User: How does an antibody grip a largely helical surface where charged side chains surround small nonpolar patches? The target is a glyoxalase family protein from Cereibacter.

Target: MIDQCSLHVTDLERSRCFYDAALGRLGIPTGRAARSGVHWVGDGVEAFSINEIRSGRNARQVREAHLAFVARSRPAVDAFHAAALRAGGRNDREPGLRPEYHPNYYAALVLDPDGHRIEAVCHTPD

Starting Fv: VH: QVQLQESGPGLVAPSQSLSITCTVSGFSPRNYVDNWVRQPPGKGLEWLGMIGRFGNTGYNSALKSRLSISKDNSKSQVFLKMNSLHTDDTARYYCAREIDLIMDYWGQGTTVTVSS VL: DIVLTQSPASLSASVGETVTITCRASGNVKDLLAWYQQKQGKSPQLLVYYADELADGVPSRFSGSGSGTQYSLKINSLQPDDFGSYYCQHASLPLTFGGGTKLEIK

The predicted pose of the binder on its target:
Amino acid sequence: MIDQCSLHVTDLERSRCFYDAALGRLGIPTGRAARSGVHWVGDGVEAFSINEIRSGRNARQVREAHLAFVARSRPAVDAFHAAALRAGGRNDREPGLRPEYHPNYYAALVLDPDGHRIEAVCHTPD
Amino acid sequence: QVQLQESGPGLVAPSQSLSITCTVSGFSPRNYVDNWVRQPPGKGLEWLGMIGRFGNTGYNSALKSRLSISKDNSKSQVFLKMNSLHTDDTARYYCAREIDLIMDYWGQGTTVTVSS
Amino acid sequence: DIVLTQSPASLSASVGETVTITCRASGNVKDLLAWYQQKQGKSPQLLVYYADELADGVPSRFSGSGSGTQYSLKINSLQPDDFGSYYCQHASLPLTFGGGTKLEIK
Repeated sequence: MIDQCSLHVTDLERSRCFYDAALGRLGIPTGRAARSGVHWVGDGVEAFSINEIRSGRNARQVREAHLAFVARSRPAVDAFHAAALRAGGRNDREPGLRPEYHPNYYAALVLDPDGHRIEAVCHTPD
Repeated sequence: QVQLQESGPGLVAPSQSLSITCTVSGFSPRNYVDNWVRQPPGKGLEWLGMIGRFGNTGYNSALKSRLSISKDNSKSQVFLKMNSLHTDDTARYYCAREIDLIMDYWGQGTTVTVSS
Repeated sequence: DIVLTQSPASLSASVGETVTITCRASGNVKDLLAWYQQKQGKSPQLLVYYADELADGVPSRFSGSGSGTQYSLKINSLQPDDFGSYYCQHASLPLTFGGGTKLEIK
């Protein structure tokens, strides 16, 4: 379906720390440095990455994105949110049910250091 | 190997400010979250605040207006400042390392007495 | 802010007994609960994290359990070294501690 997803960030080390902390609670291994960014592996594929936009005086503002990651349990959603807030994220929506999507949709949302909206969602019952 | 040590003034007058330094070894505050916790004599533990790896802070809601936490990664030091002291601020003050949402190592604490 | 209510506030028990200390939250603490032991005049020490995981070096006679708003610390076969105060703590910001439970050995 999706081969790759990449986000632009303004400070690579800061954002790597954020994503390692938050995605680690979802069972995603620590990201690997590559030529131009940091990559995380999901299901044996490097499907998510961050790349530093040039941060000089001419750098463009990073545009917001919304990306949701799968969590295997509701406690993992809760831990994702707590870890993200430690690692420089901001609260967007506390962990909880969203039955307007379906009865077991349990999710949390945070803003990453650049304002990207990052969600963790669990679809299975408690 | 992992060690935290608090250093503070001991005795401070009311209305003055408190400054405590947590010096750490066996790890870098660049890589961990650091927390401050106090314990008044004969009472329970009270969380004061934390500082994350990149300087983001969170504070106890009731004390937020009086607290400031900072750090110097190059010196392996974390700092607590509290303004406008009251006698009720008399306590043992601890710093603690946090990893994976848990406080796994604590300093021995330093006692601060707020008295005329 | 979440309030953690520990019960009982104090407890006397004999060596060899089994005791249980409870921690009730005023709201959803999302199973991110830790337990600490503090012996007289010492710093707190981590016993349990994530509600039911034992910290390294903690004897297996200690166990944590619970979910949602209700959590427990159980100590089997009390030893003389187990007396002191016990605190629960949740990991969501702002962090809070329970009021403590003082365990006295008869």

Advisor: It has to cover nonpolar surface without burying unpaired charges. Here VH L101 lies against target A79, A82, A83 and R86, while VH E98 and D100 form salt bridges with target R86 and R25, respectively. None of these binders has been made or tested, so structures and outcomes alike are predictions. Numbering is sequential along each chain.

User: The first round is VH F54V/VL L95Q. The phenylalanine rests on target E13, R14 and C17; the leucine grazes target R86. Is predicted binding stronger or weaker?

Advisor: Much weaker, with no reliable pose. Valine may cover too little of the helix, but the polar glutamine could also be responsible.

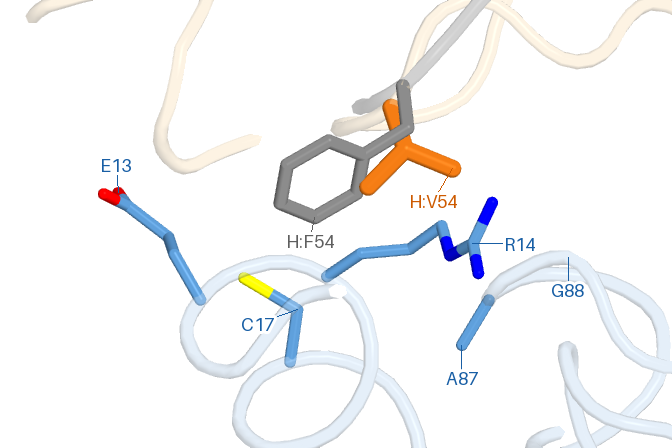
VH F54V is shown with the old side chain gray, the new one orange, and target residues including E13, R14 and C17 blue. Dashes in these pictures mark polar contacts in a single prediction; a bond that most other predictions lack is treated as absent in the text.

User: VH D100E/VL K30R alters the partner of target R25 and a lysine lying against target D78 and P95. How does predicted affinity change?

Advisor: It falls sharply, and the pose is uncertain. Both charges are preserved, so length or shape probably matters at one position or both.

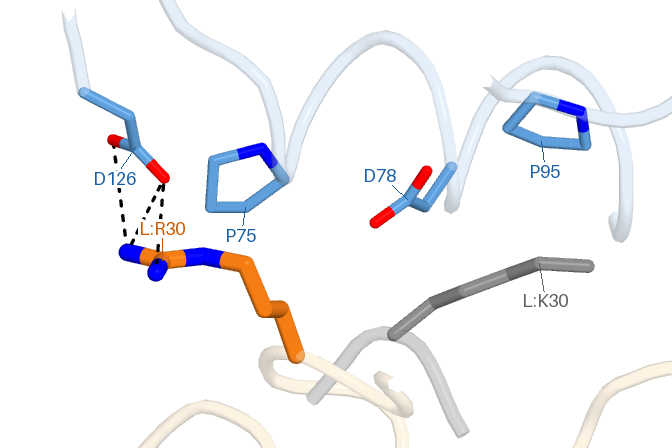
VL K30R is shown with target P75, D78 and P95.

User: VL V29 makes no lasting target contact. Would V29A likely compromise the hold?

Advisor: Unlikely; the predicted hold tightens, making this the incumbent, the design to beat. Alanine makes no lasting contact either, but VH M50 now meets target R86. The effect may be indirect, through loop shape.

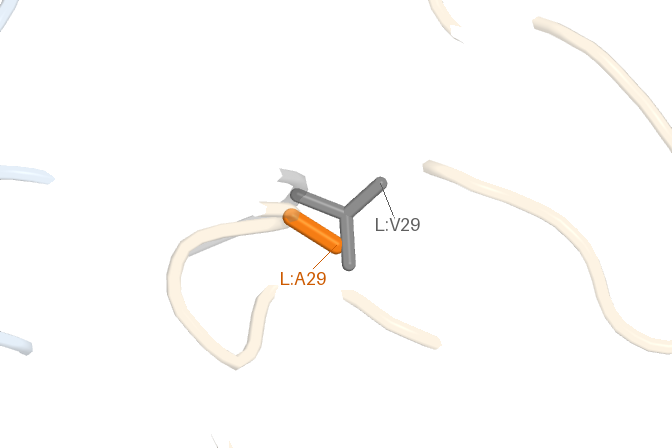
VL V29A is shown with no target residue close enough to draw.

User: In this incumbent, VH D100 has no stable target contact. Is modelled binding stronger or weaker with D100Y?

Advisor: Far weaker, without a dependable pose. No lost contact explains it, though a bulky ring may fit poorly near target R25.

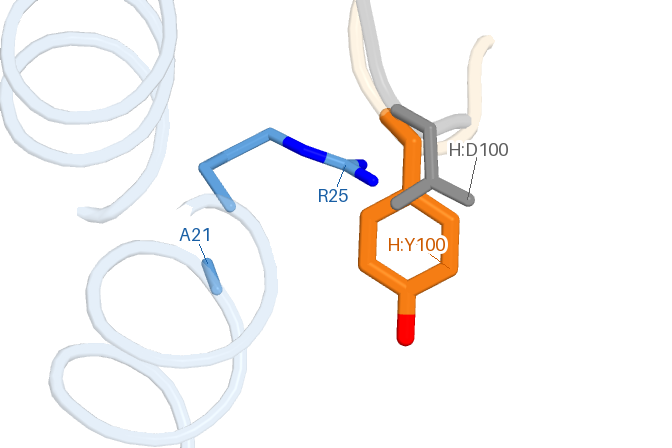
VH D100Y is shown with target A21 and R25.

User: VL K30F replaces the lysine against target D78 and P95. What happens to predicted affinity?

Advisor: It drops steeply, although phenylalanine touches the same residues and VH E98 gains contact with target R86. Losing the positive charge beside an aspartate is a plausible cause.

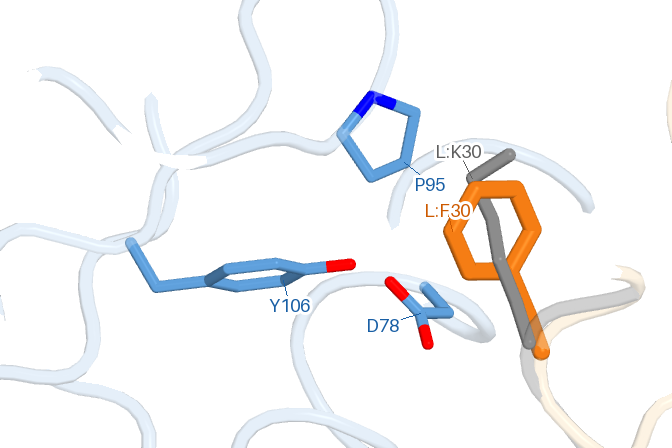
VL K30F is shown with target D78, P95 and Y106.

User: VH G52 brushes target R86, and VL L93 rests against it. Would VH G52S/VL L93H loosen the hold?

Advisor: Yes, the prediction is a severe loss, with no trustworthy pose. Serine may crowd a tight spot, or histidine may suit the arginine less than leucine does.

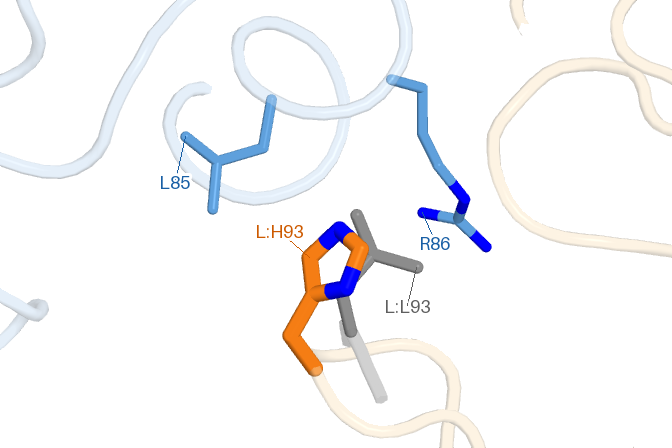
VL L93H, overlaid on the earlier pose, is shown with target L85 and R86.

User: VH R30Q/M50Q changes an arginine paired with target E13 and a methionine against target R86. Stronger or weaker?

Advisor: Predicted binding is much weaker, and the placement is unclear. Losing the salt bridge, the nonpolar contact or both could account for it.

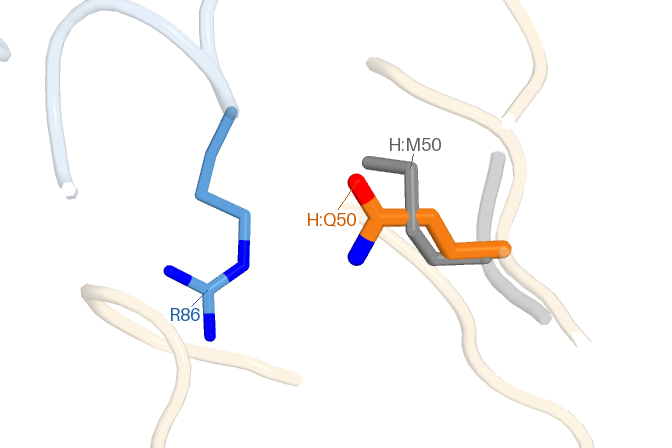
VH M50Q, overlaid on the earlier pose, is shown with target R86.

User: VL K30Y puts tyrosine where lysine meets target D78 and P95. Describe the change in predicted affinity.

Advisor: It falls heavily, leaving no reliable pose. As with phenylalanine, a neutral ring seems a poor substitute for a flexible, positive side chain.

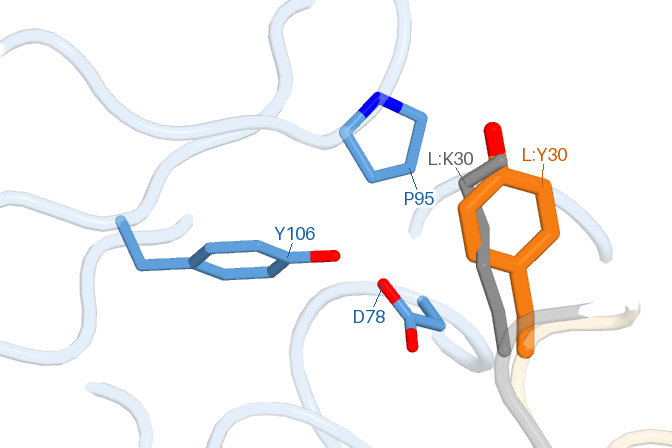
VL K30Y is shown with target D78, P95 and Y106.

User: VL D31 skims target P75, and the backbone of VL A91 hydrogen-bonds to target R86. Would D31T/A91L compromise the hold?

Advisor: Unlikely; the modelled hold tightens greatly, and both replacements join V29A in the incumbent. Their contacts are unchanged, so they don't explain the gain. Leucine may fill space, or threonine may relieve an unfavorable charge; neither is isolated.

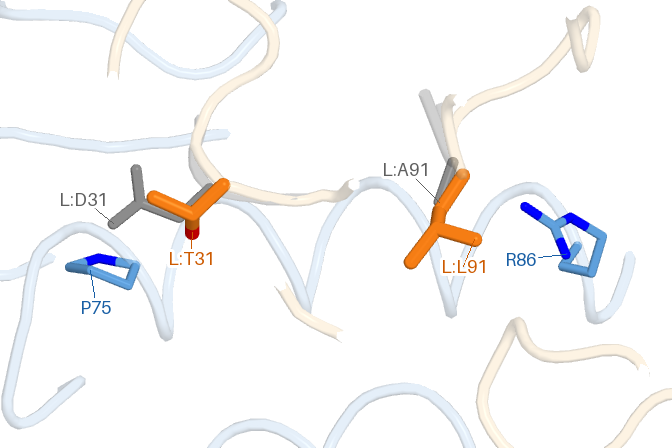
VL D31T/A91L is shown with target P75 and R86.

User: VH R30 now only grazes target E13, while VL K30 still meets target D78 and P95. Is VH R30K/VL K30R stronger or weaker?

Advisor: Neither; predicted binding is about equal, and the incumbent stays. VL R30 keeps those contacts and hydrogen-bonds to the backbone of target P95, while VH K30 has no steady partner. VH D100 gains contact with target R25, but VH F54 leaves target E13 and C17, so gains and losses may cancel. This casts suspicion on VH D100E in the second round, though the background differs.

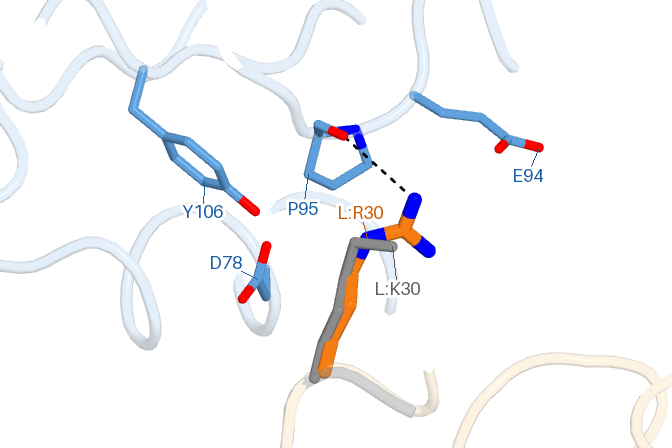
VL K30R is shown with target D78, E94, P95 and Y106.

User: VH V33K/VL Y50D replaces residues touching target R86 and R25, respectively. How does predicted affinity respond?

Advisor: It falls, despite added contacts. The lysine touches target R86 and A87, and the aspartate forms a salt bridge with target R25. VH R53 also pairs with target E13, and the VH D100 backbone bonds to target R25. Repulsion between lysine and arginine, or losing the aromatic ring, may outweigh all that.

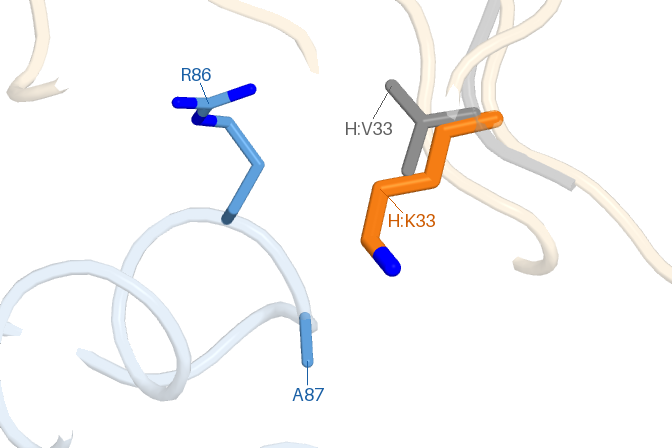
VH V33K is shown with target R86 and A87.

User: VH L101 sits on target A82, A83 and R86. Would L101R weaken the hold?

Advisor: Yes, drastically in the prediction, and no clear pose emerges. Alanines offer a charge no partner, and the neighboring target arginine probably repels it.

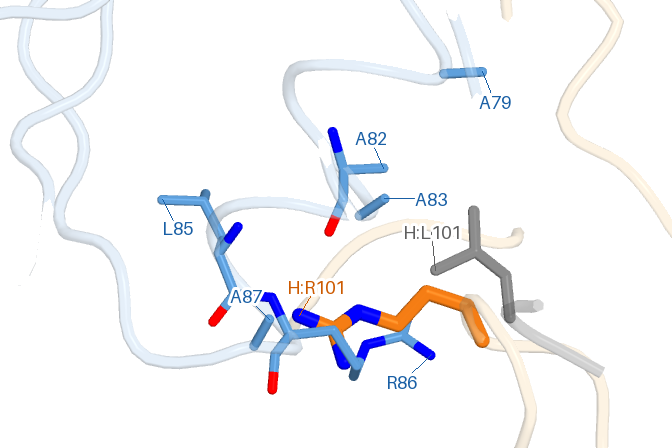
VH L101R, overlaid on the earlier pose, is shown with target A82, A83 and R86.

User: VH G52Y/VL L93Q changes the glycine grazing target R86 and the leucine lying against it. Stronger or weaker?

Advisor: Computed binding is far weaker. Tyrosine reaches target R86, A87 and G88, and glutamine still touches R86. VH N56 loses its hydrogen bond to the target R86 backbone, VH R53 trades target C17 for E13, and VH R30 nears the like-charged target R16. The ring may displace its loop, although glutamine could share the blame.

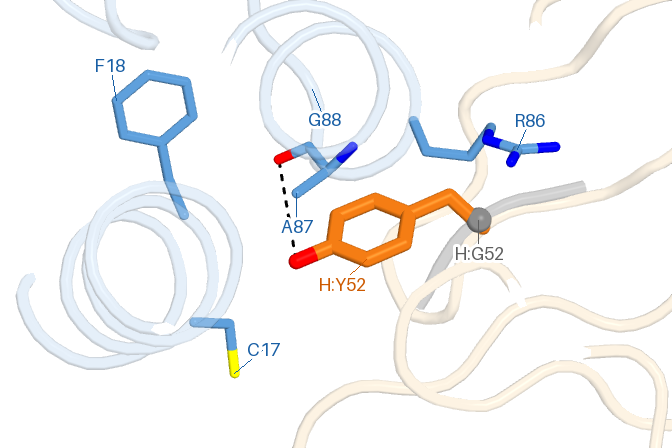
VH G52Y is shown with target R86, A87 and G88.

User: VH N31 has no consistent target contact. What does N31V do to predicted affinity?

Advisor: Predicted affinity rises, and this becomes the incumbent. Valine settles on target C17 and A21, a nonpolar patch that probably suits it better than asparagine. VH R53 gains a salt bridge with target E13, although VH R30 approaches target R16 and VH M50 leaves target R86.

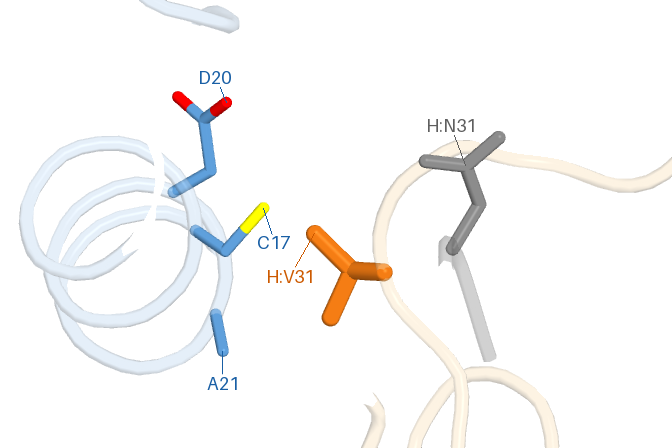
VH N31V is shown with target C17, D20 and A21, with the old binder overlaid on the new pose.

User: Which design is best overall?

Advisor: The one carrying VH N31V and VL V29A/D31T/A91L, which has a confidently modelled interface and is predicted to bind far better than the start.

Final Fv: VH: QVQLQESGPGLVAPSQSLSITCTVSGFSPRVYVDNWVRQPPGKGLEWLGMIGRFGNTGYNSALKSRLSISKDNSKSQVFLKMNSLHTDDTARYYCAREIDLIMDYWGQGTTVTVSS VL: DIVLTQSPASLSASVGETVTITCRASGNAKTLLAWYQQKQGKSPQLLVYYADELADGVPSRFSGSGSGTQYSLKINSLQPDDFGSYYCQHLSLPLTFGGGTKLEIK

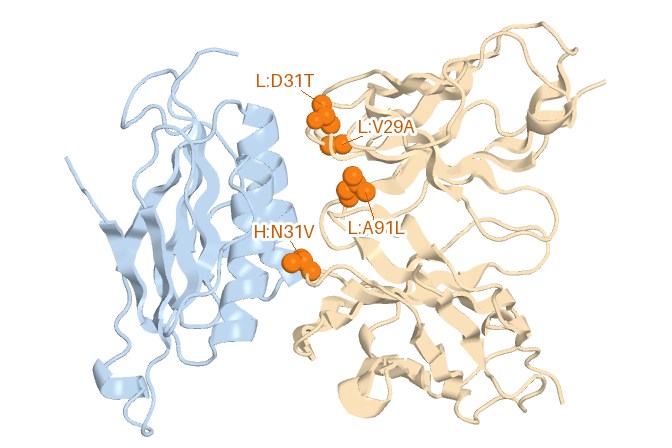
The whole complex is shown with the target pale blue, the binder pale orange, and side chains that differ from the start as orange spheres.

User: What does this target want from a binder?

Advisor: The predictions favor surrounding target R86 with nonpolar side chains at VH V33, VH L101 and VL L93, an acid at VH E98, and hydrogen bonds from VH N56 and the VL L91 backbone. Around target C17 they favor hydrophobic VH V31 and F54, with VH R30 and R53 pairing with target E13. Target R25 takes the short acid VH D100 and a hydrogen bond from VL Y50, while target D78 and P95 appear to prefer lysine or arginine at VL 30.

They disfavor aromatic rings at VL 30 or VH 100 and arginine at VH 101. Less certainly, because the replacements come paired, they argue against shrinking VH F54, enlarging VH G52 or making VL L93 polar.